Designing a minibinder against a pentapeptide repeat protein

Our target was a pentapeptide repeat-containing protein from Pseudenhygromyxa sp. WMMC2535, possibly one domain of it: MTPDLGGRRFDGWTMRGLALAGASLPGASFRGARLRSAAFEGADLRGVDLRGALLEGVDLRGADLRGADLRAAEFARAQQVDLRCADLRGACLEGARLGEPAALVVEGARVGSRQREALARLGVPAATLARVEVEDD

We started from this 81-residue minibinder: MFEIERKELIKLAEEKINDPEVSELDKNVFRGIKEILEKGKITKSDALFAKLAKEYFKENKVPEKLLNAVIKAWEFLKRQV

Here is the predicted structure of the unmutated complex.
């Protein structure tokens, strides 16, 4: 079953083990949420609001994050956030923070030039950024 | 769908929304549940939302009265789908 949670509000929620792989959540809000060990592999997260969210051990492999708002989000050091093959084109990363340079796994992620520059400013190592797919269309 | 039970759950949600001892974050849960209960068609994603709200309240050890209210709503919604 593919849950359809588009537009729903989870602001400020603290959740461990949220299981939403493949779910449809376009425009949903997780502003200020604290998500630990959450699964969003393959999820539709276009336009999702993650402003100020704390992300720890979140699986976003292959997720569609186009237009997502990650301003002031924190990628915690305790467990990596996995963005391999995720689509981050158009995502907003201003003010986001990494708990450590290795907090994000980004191999194969699709990014625009602006997002690649933002990830570099966050402290993602150049060797790691060499493995993203830059697409400005 | 039991109309009497639905109306009782809406009233319960309103009581929590209007309770000054309930935090705004917790009130937002009841606002979402009330909106679900007020529409005519209950979907599987509505039941999922209520289930997630129950787990959120349980994990954050909110007062038992609030958790019980969400559980009642979730059990009702689960039966509709």

The site lay at the target's N-terminal end, where a short strand, Thr14 to Arg16, ran between loops carrying charged Arg8 and hydrophobic Phe10, Trp13 and Leu18. The binder faced it with its second and third helices. All the structures and effects here came from computation, not experiment. Each round made one mutation in the template, the best design up to that point.

Round 1. With K44E, the predicted grip on the target neither tightened nor loosened. Binder Lys44, in helix 3, had no steady target contact, and glutamate only brushed target Met1. Binder Glu59 gained a salt bridge to target Arg16, to no evident benefit. We kept the template.

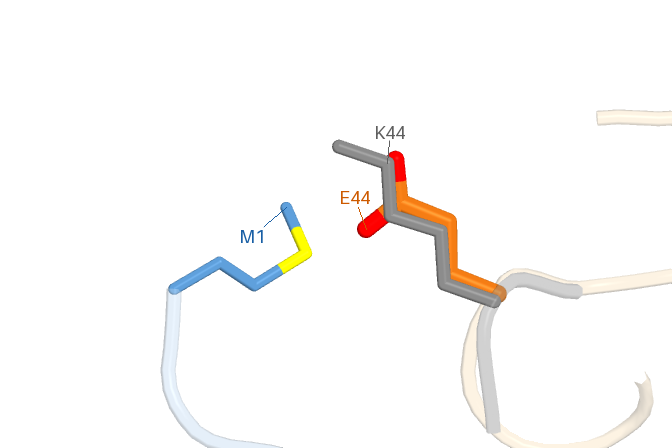
K44E near target Met1, with the old side chain gray, the new one orange and target residues blue. Throughout, dashed lines are the polar contacts of just the one model drawn; the discussion ignores those that don't recur across predictions.

Round 2. Think of V29D as a large downgrade to predicted binding. Binder Val29, in helix 2, had rested against target Trp13, and with aspartate the complex could not be modelled reliably. Burying a charge against that ring probably cost too much.

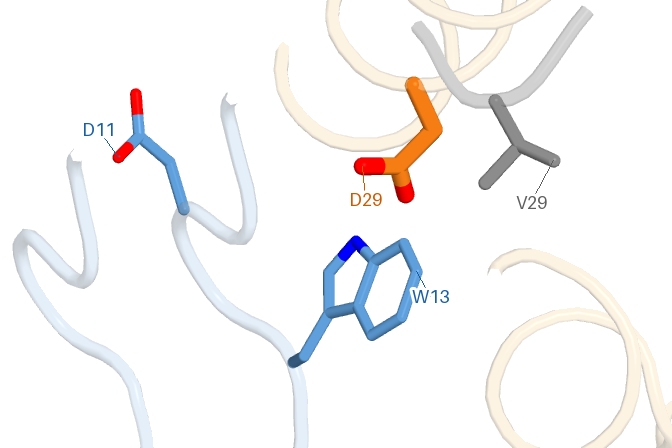
V29D, laid onto the template's pose, with target Asp11 and Trp13.

Round 3. For S45G, the computed result was a large gain in binding over the template. Binder Ser45, in helix 3, had hydrogen-bonded to target Arg8 and the backbone of target Asp4. Glycine gave up those bonds and just grazed target Pro3, Asp4 and Leu5, while binder Ile36 came to lie against target Arg8. Removing the side chain may have let the helices settle more comfortably. This became the template.

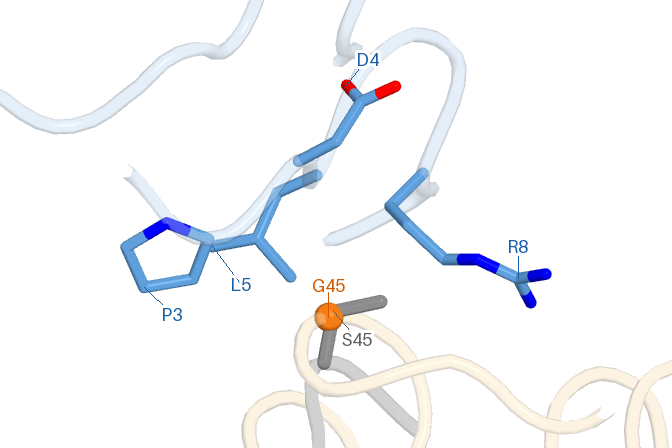
S45G with target Pro3, Asp4, Leu5 and Arg8.

Round 4. The modelled grip of the E59K variant loosened. Binder Glu59, in helix 3, had leaned on target Met15 and Arg16 and hydrogen-bonded to the latter's backbone. Lysine hardly reached that arginine. The lost contacts were the likely cause, perhaps compounded by repulsion between positive charges.

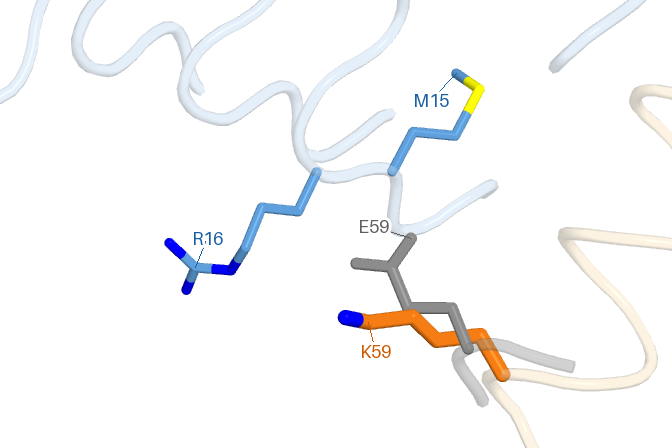
E59K with target Met15 and Arg16.

Round 5. F49G amounted to a severe downgrade in predicted binding. Binder Phe49, in the middle of helix 3, had nestled against target Arg8, Phe10 and Trp13. Glycine gave no trustworthy pose, presumably because it left a hole at the heart of the interface.

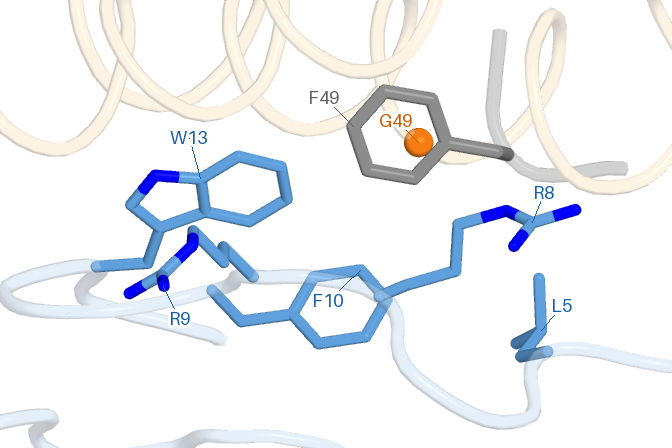
F49G with target Leu5, Arg8, Arg9, Phe10 and Trp13.

Round 6. When we examined L52G, the result was a heavy loss of computed binding. One helical turn along, binder Leu52 had touched target Phe10, Trp13, Leu18 and Leu20. Glycine merely skimmed target Trp13 and Met15, and binder Tyr56 lost contact with that methionine. This hydrophobic patch seemed to need a substantial side chain over it.

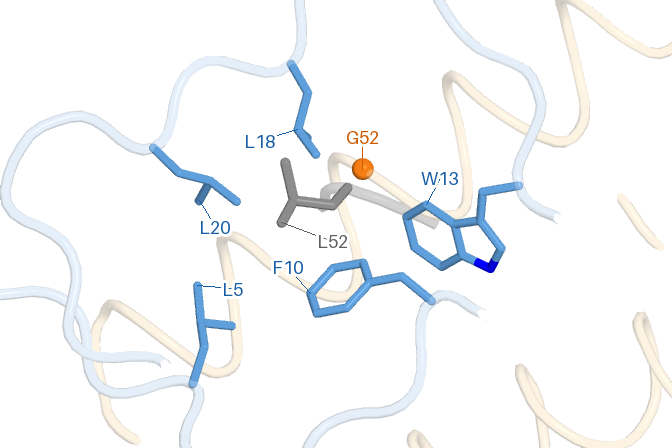
L52G with target Leu5, Phe10, Trp13, Leu18 and Leu20.

Round 7. With Y56D, the predicted grip slackened. Binder Tyr56, in helix 3, had covered target Trp13 and Met15. Aspartate kept the tryptophan contact and hydrogen-bonded to the backbone of target Thr14, but lost the methionine. Binder Glu59 traded its Met15 contact and backbone bond for a salt bridge to target Arg16, and binder Ile36 left target Arg8. New polar bonds apparently could not repay the lost packing.

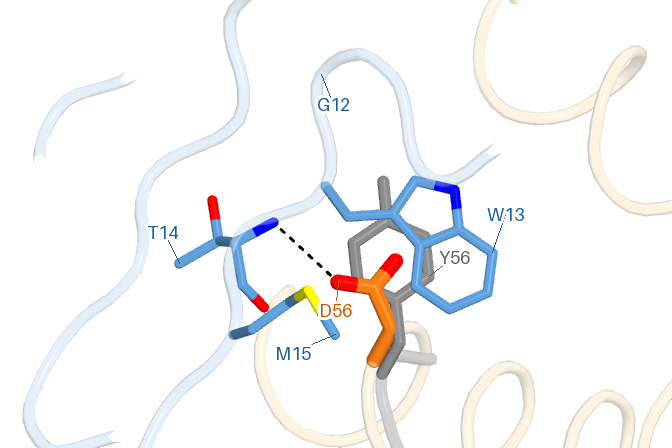
Y56D with target Gly12, Trp13, Thr14 and Met15.

Round 8. Think of L52I as a downgrade to expected binding. Isoleucine touched the same target residues as binder Leu52, and binder Glu59 even added a salt bridge to target Arg16, so the contacts did not explain the loss. Branching close to the backbone may have suited the helix less well.

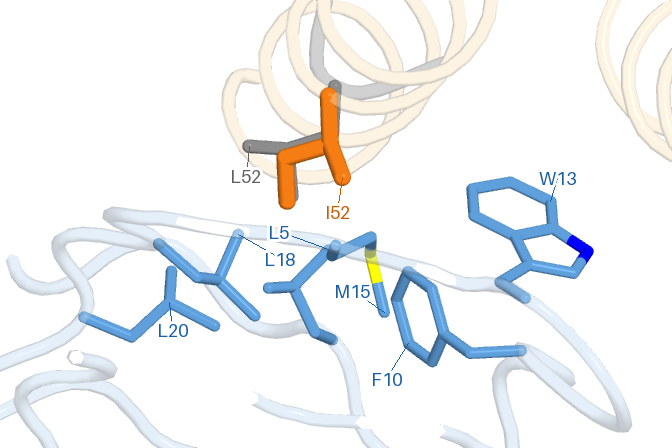
L52I with target Leu5, Phe10, Trp13, Met15, Leu18 and Leu20.

Round 9. For D46G, computed binding came out level with the template. Binder Asp46, in helix 3, had formed a salt bridge with target Arg8, whereas glycine made no lasting contact. The bridge looked dispensable, perhaps because water competed for both charges. The template kept its aspartate.

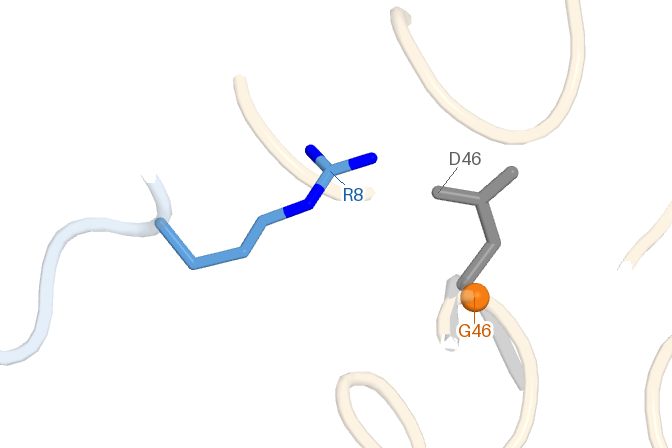
D46G with target Arg8.

Round 10. The predicted grip of the F49L variant loosened sharply. Where binder Phe49 had met target Arg8, Phe10 and Trp13, leucine yielded no dependable pose, just as glycine had. Hydrophobicity alone seemed insufficient: a broad, flat ring probably fitted best among two aromatics and an arginine.

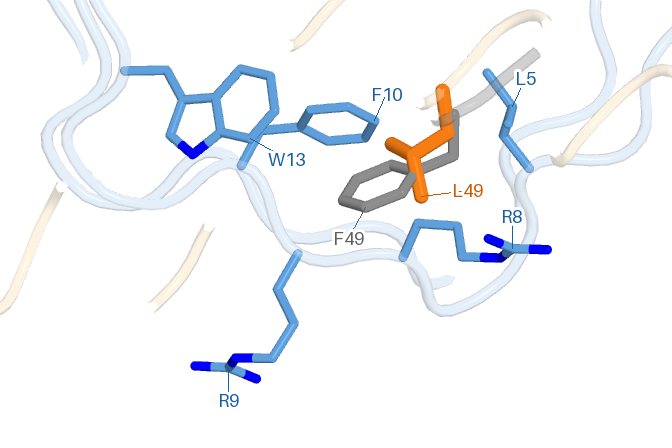
F49L with target Leu5, Arg8, Arg9, Phe10 and Trp13.

Round 11. L52Y was an upgrade to modelled binding. Tyrosine gave up binder Leu52's contacts with target Phe10, Trp13 and Leu20, lying instead against target Met15, Leu18 and Ala19 and hydrogen-bonding to the Ala19 backbone. Binder Gly32 gained a backbone hydrogen bond to target Arg8, and binder Lys39 eased away from that like charge, although binder Leu48 and Tyr56 lost target Leu5 and Met15, respectively. A long ring with a polar tip plausibly offered both cover and an anchor, which glycine, leucine and isoleucine could not. We carried this forward as the template.

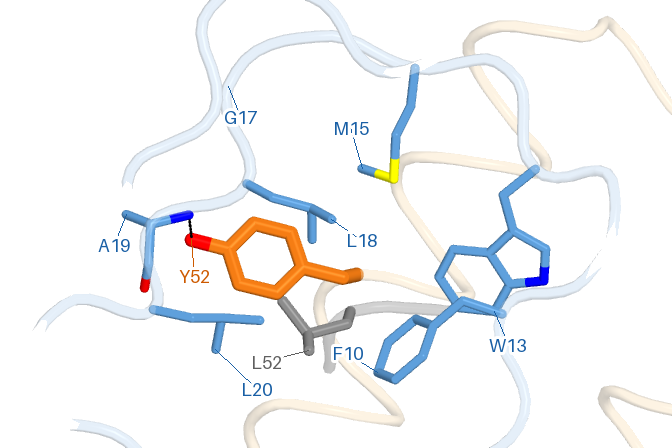
L52Y with target Phe10, Trp13, Met15, Gly17, Leu18, Ala19 and Leu20.

Round 12. Examining N60K, we found a loss of predicted binding relative to the template. Binder Asn60, late in helix 3, had hydrogen-bonded to the backbone of target Thr14, and lysine found no stable partner. Binder Glu59 also lost its hold on target Met15 and Arg16, while binder Tyr52 and Tyr56 shifted their contacts. The short amide may have pinned this end of the helix to the strand.

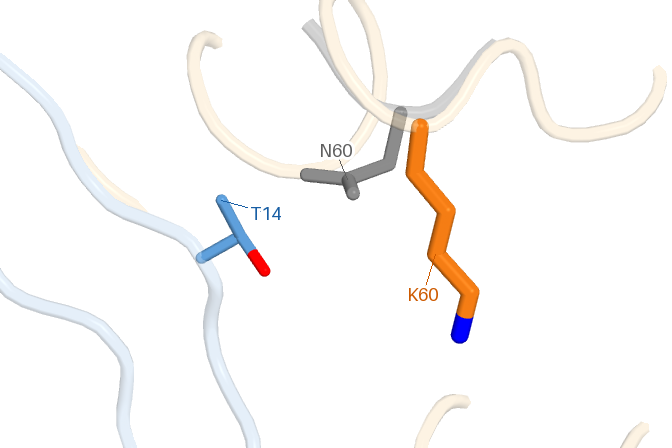
N60K with target Thr14.

Round 13. With L25E, the computed grip weakened. Binder Leu25, in helix 2, had sat against target Asp11 and Gly12. Glutamate kept only the glycine contact, though binder Leu48 picked up target Leu20. A carboxylate was probably unwelcome beside the target's aspartate.

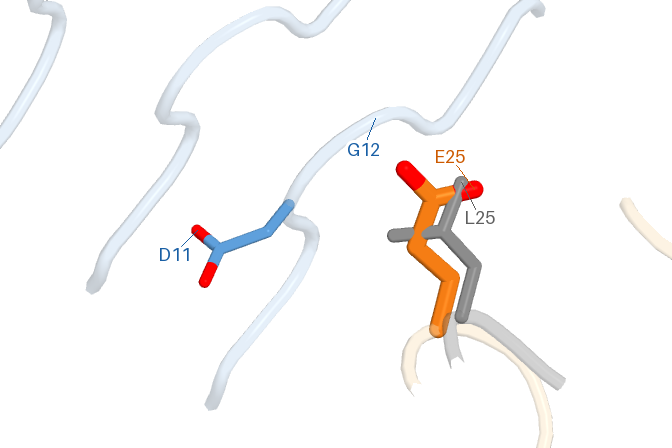
L25E with target Asp11 and Gly12.

Round 14. Think of I36Q as a major downgrade to predicted binding. Glutamine still lay against target Arg8, as binder Ile36 had in helix 2. Yet that arginine lost its hydrogen bond to the backbone of binder Gly32 and its salt bridge to binder Glu35, and sat close to positive binder Lys39 again. Isoleucine's firm, nonpolar surface may have held the arginine in place for its partners.

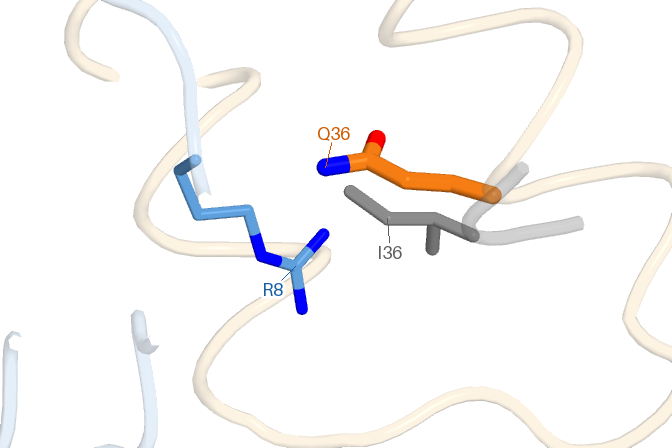
I36Q with target Arg8.

Round 15. For K39E, the result was a steep loss of computed binding, with no credible pose. Binder Lys39, in helix 2, had only marginal contact with target Arg8, and one might have expected glutamate to attract the arginine. The contacts offered no explanation.

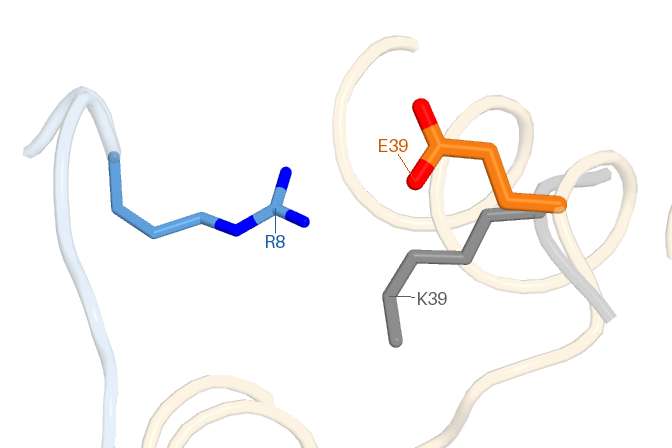
K39E, laid onto the template's pose, with target Arg8.

Round 16. The modelled grip of the E59T variant loosened. Binder Glu59 had touched target Met15 and bonded to the backbone of target Arg16, while threonine made no persistent contact. Binder Tyr52 also lost its packing against target Ala19. Taken with the lysine result, this suggested that the position needed both reach and a hydrogen-bond acceptor.

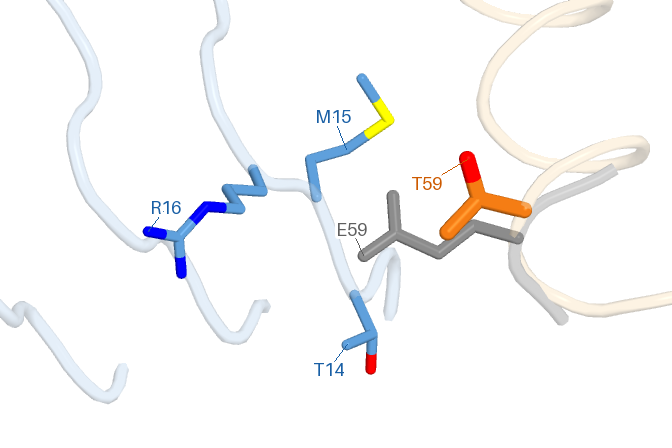
E59T with target Thr14, Met15 and Arg16.

Round 17. G45W was a large downgrade to expected binding. Binder Gly45 had lightly touched target Pro3, Asp4 and Leu5, and with tryptophan no convincing complex emerged. Since glycine had also outperformed serine, there was probably very little room here.

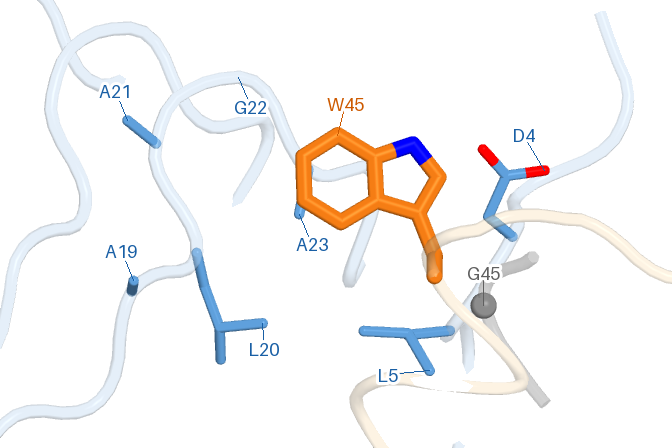
G45W with target Asp4, Leu5, Ala19, Leu20, Ala21, Gly22 and Ala23.

The best design carried S45G and L52Y, had a confidently modelled interface, and was predicted to bind far better than the start: MFEIERKELIKLAEEKINDPEVSELDKNVFRGIKEILEKGKITKGDALFAKYAKEYFKENKVPEKLLNAVIKAWEFLKRQV

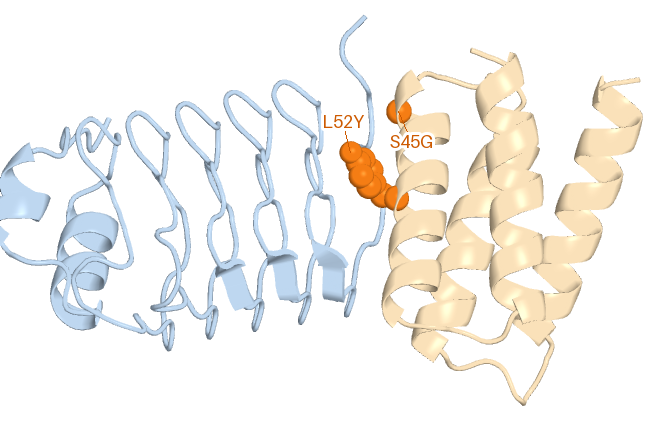
The whole final complex, target pale blue and binder pale orange, with side chains that differ from the start as orange spheres.

So what did this target want? The predictions favored a hydrophobic center, with binder Phe49 against target Arg8, Phe10 and Trp13, and binder Val29 and Tyr56 on that tryptophan. They favored tyrosine at binder position 52, reaching the backbone of target Ala19, and glycine at position 45, where space seemed tight. Around the edges they preferred binder Ile36 against target Arg8, binder Leu25 beside target Asp11, and binder Glu59 and Asn60 bonding to the target strand's backbone.

The changes to avoid, by these predictions, were acids at binder positions 25, 29, 39 and 56, smaller side chains at 49 or 52, isoleucine at 52, bulk at 45, glutamine at 36, and lysine or threonine at 59 or lysine at 60. Close fit and backbone hydrogen bonds appeared to be better guides than added salt bridges.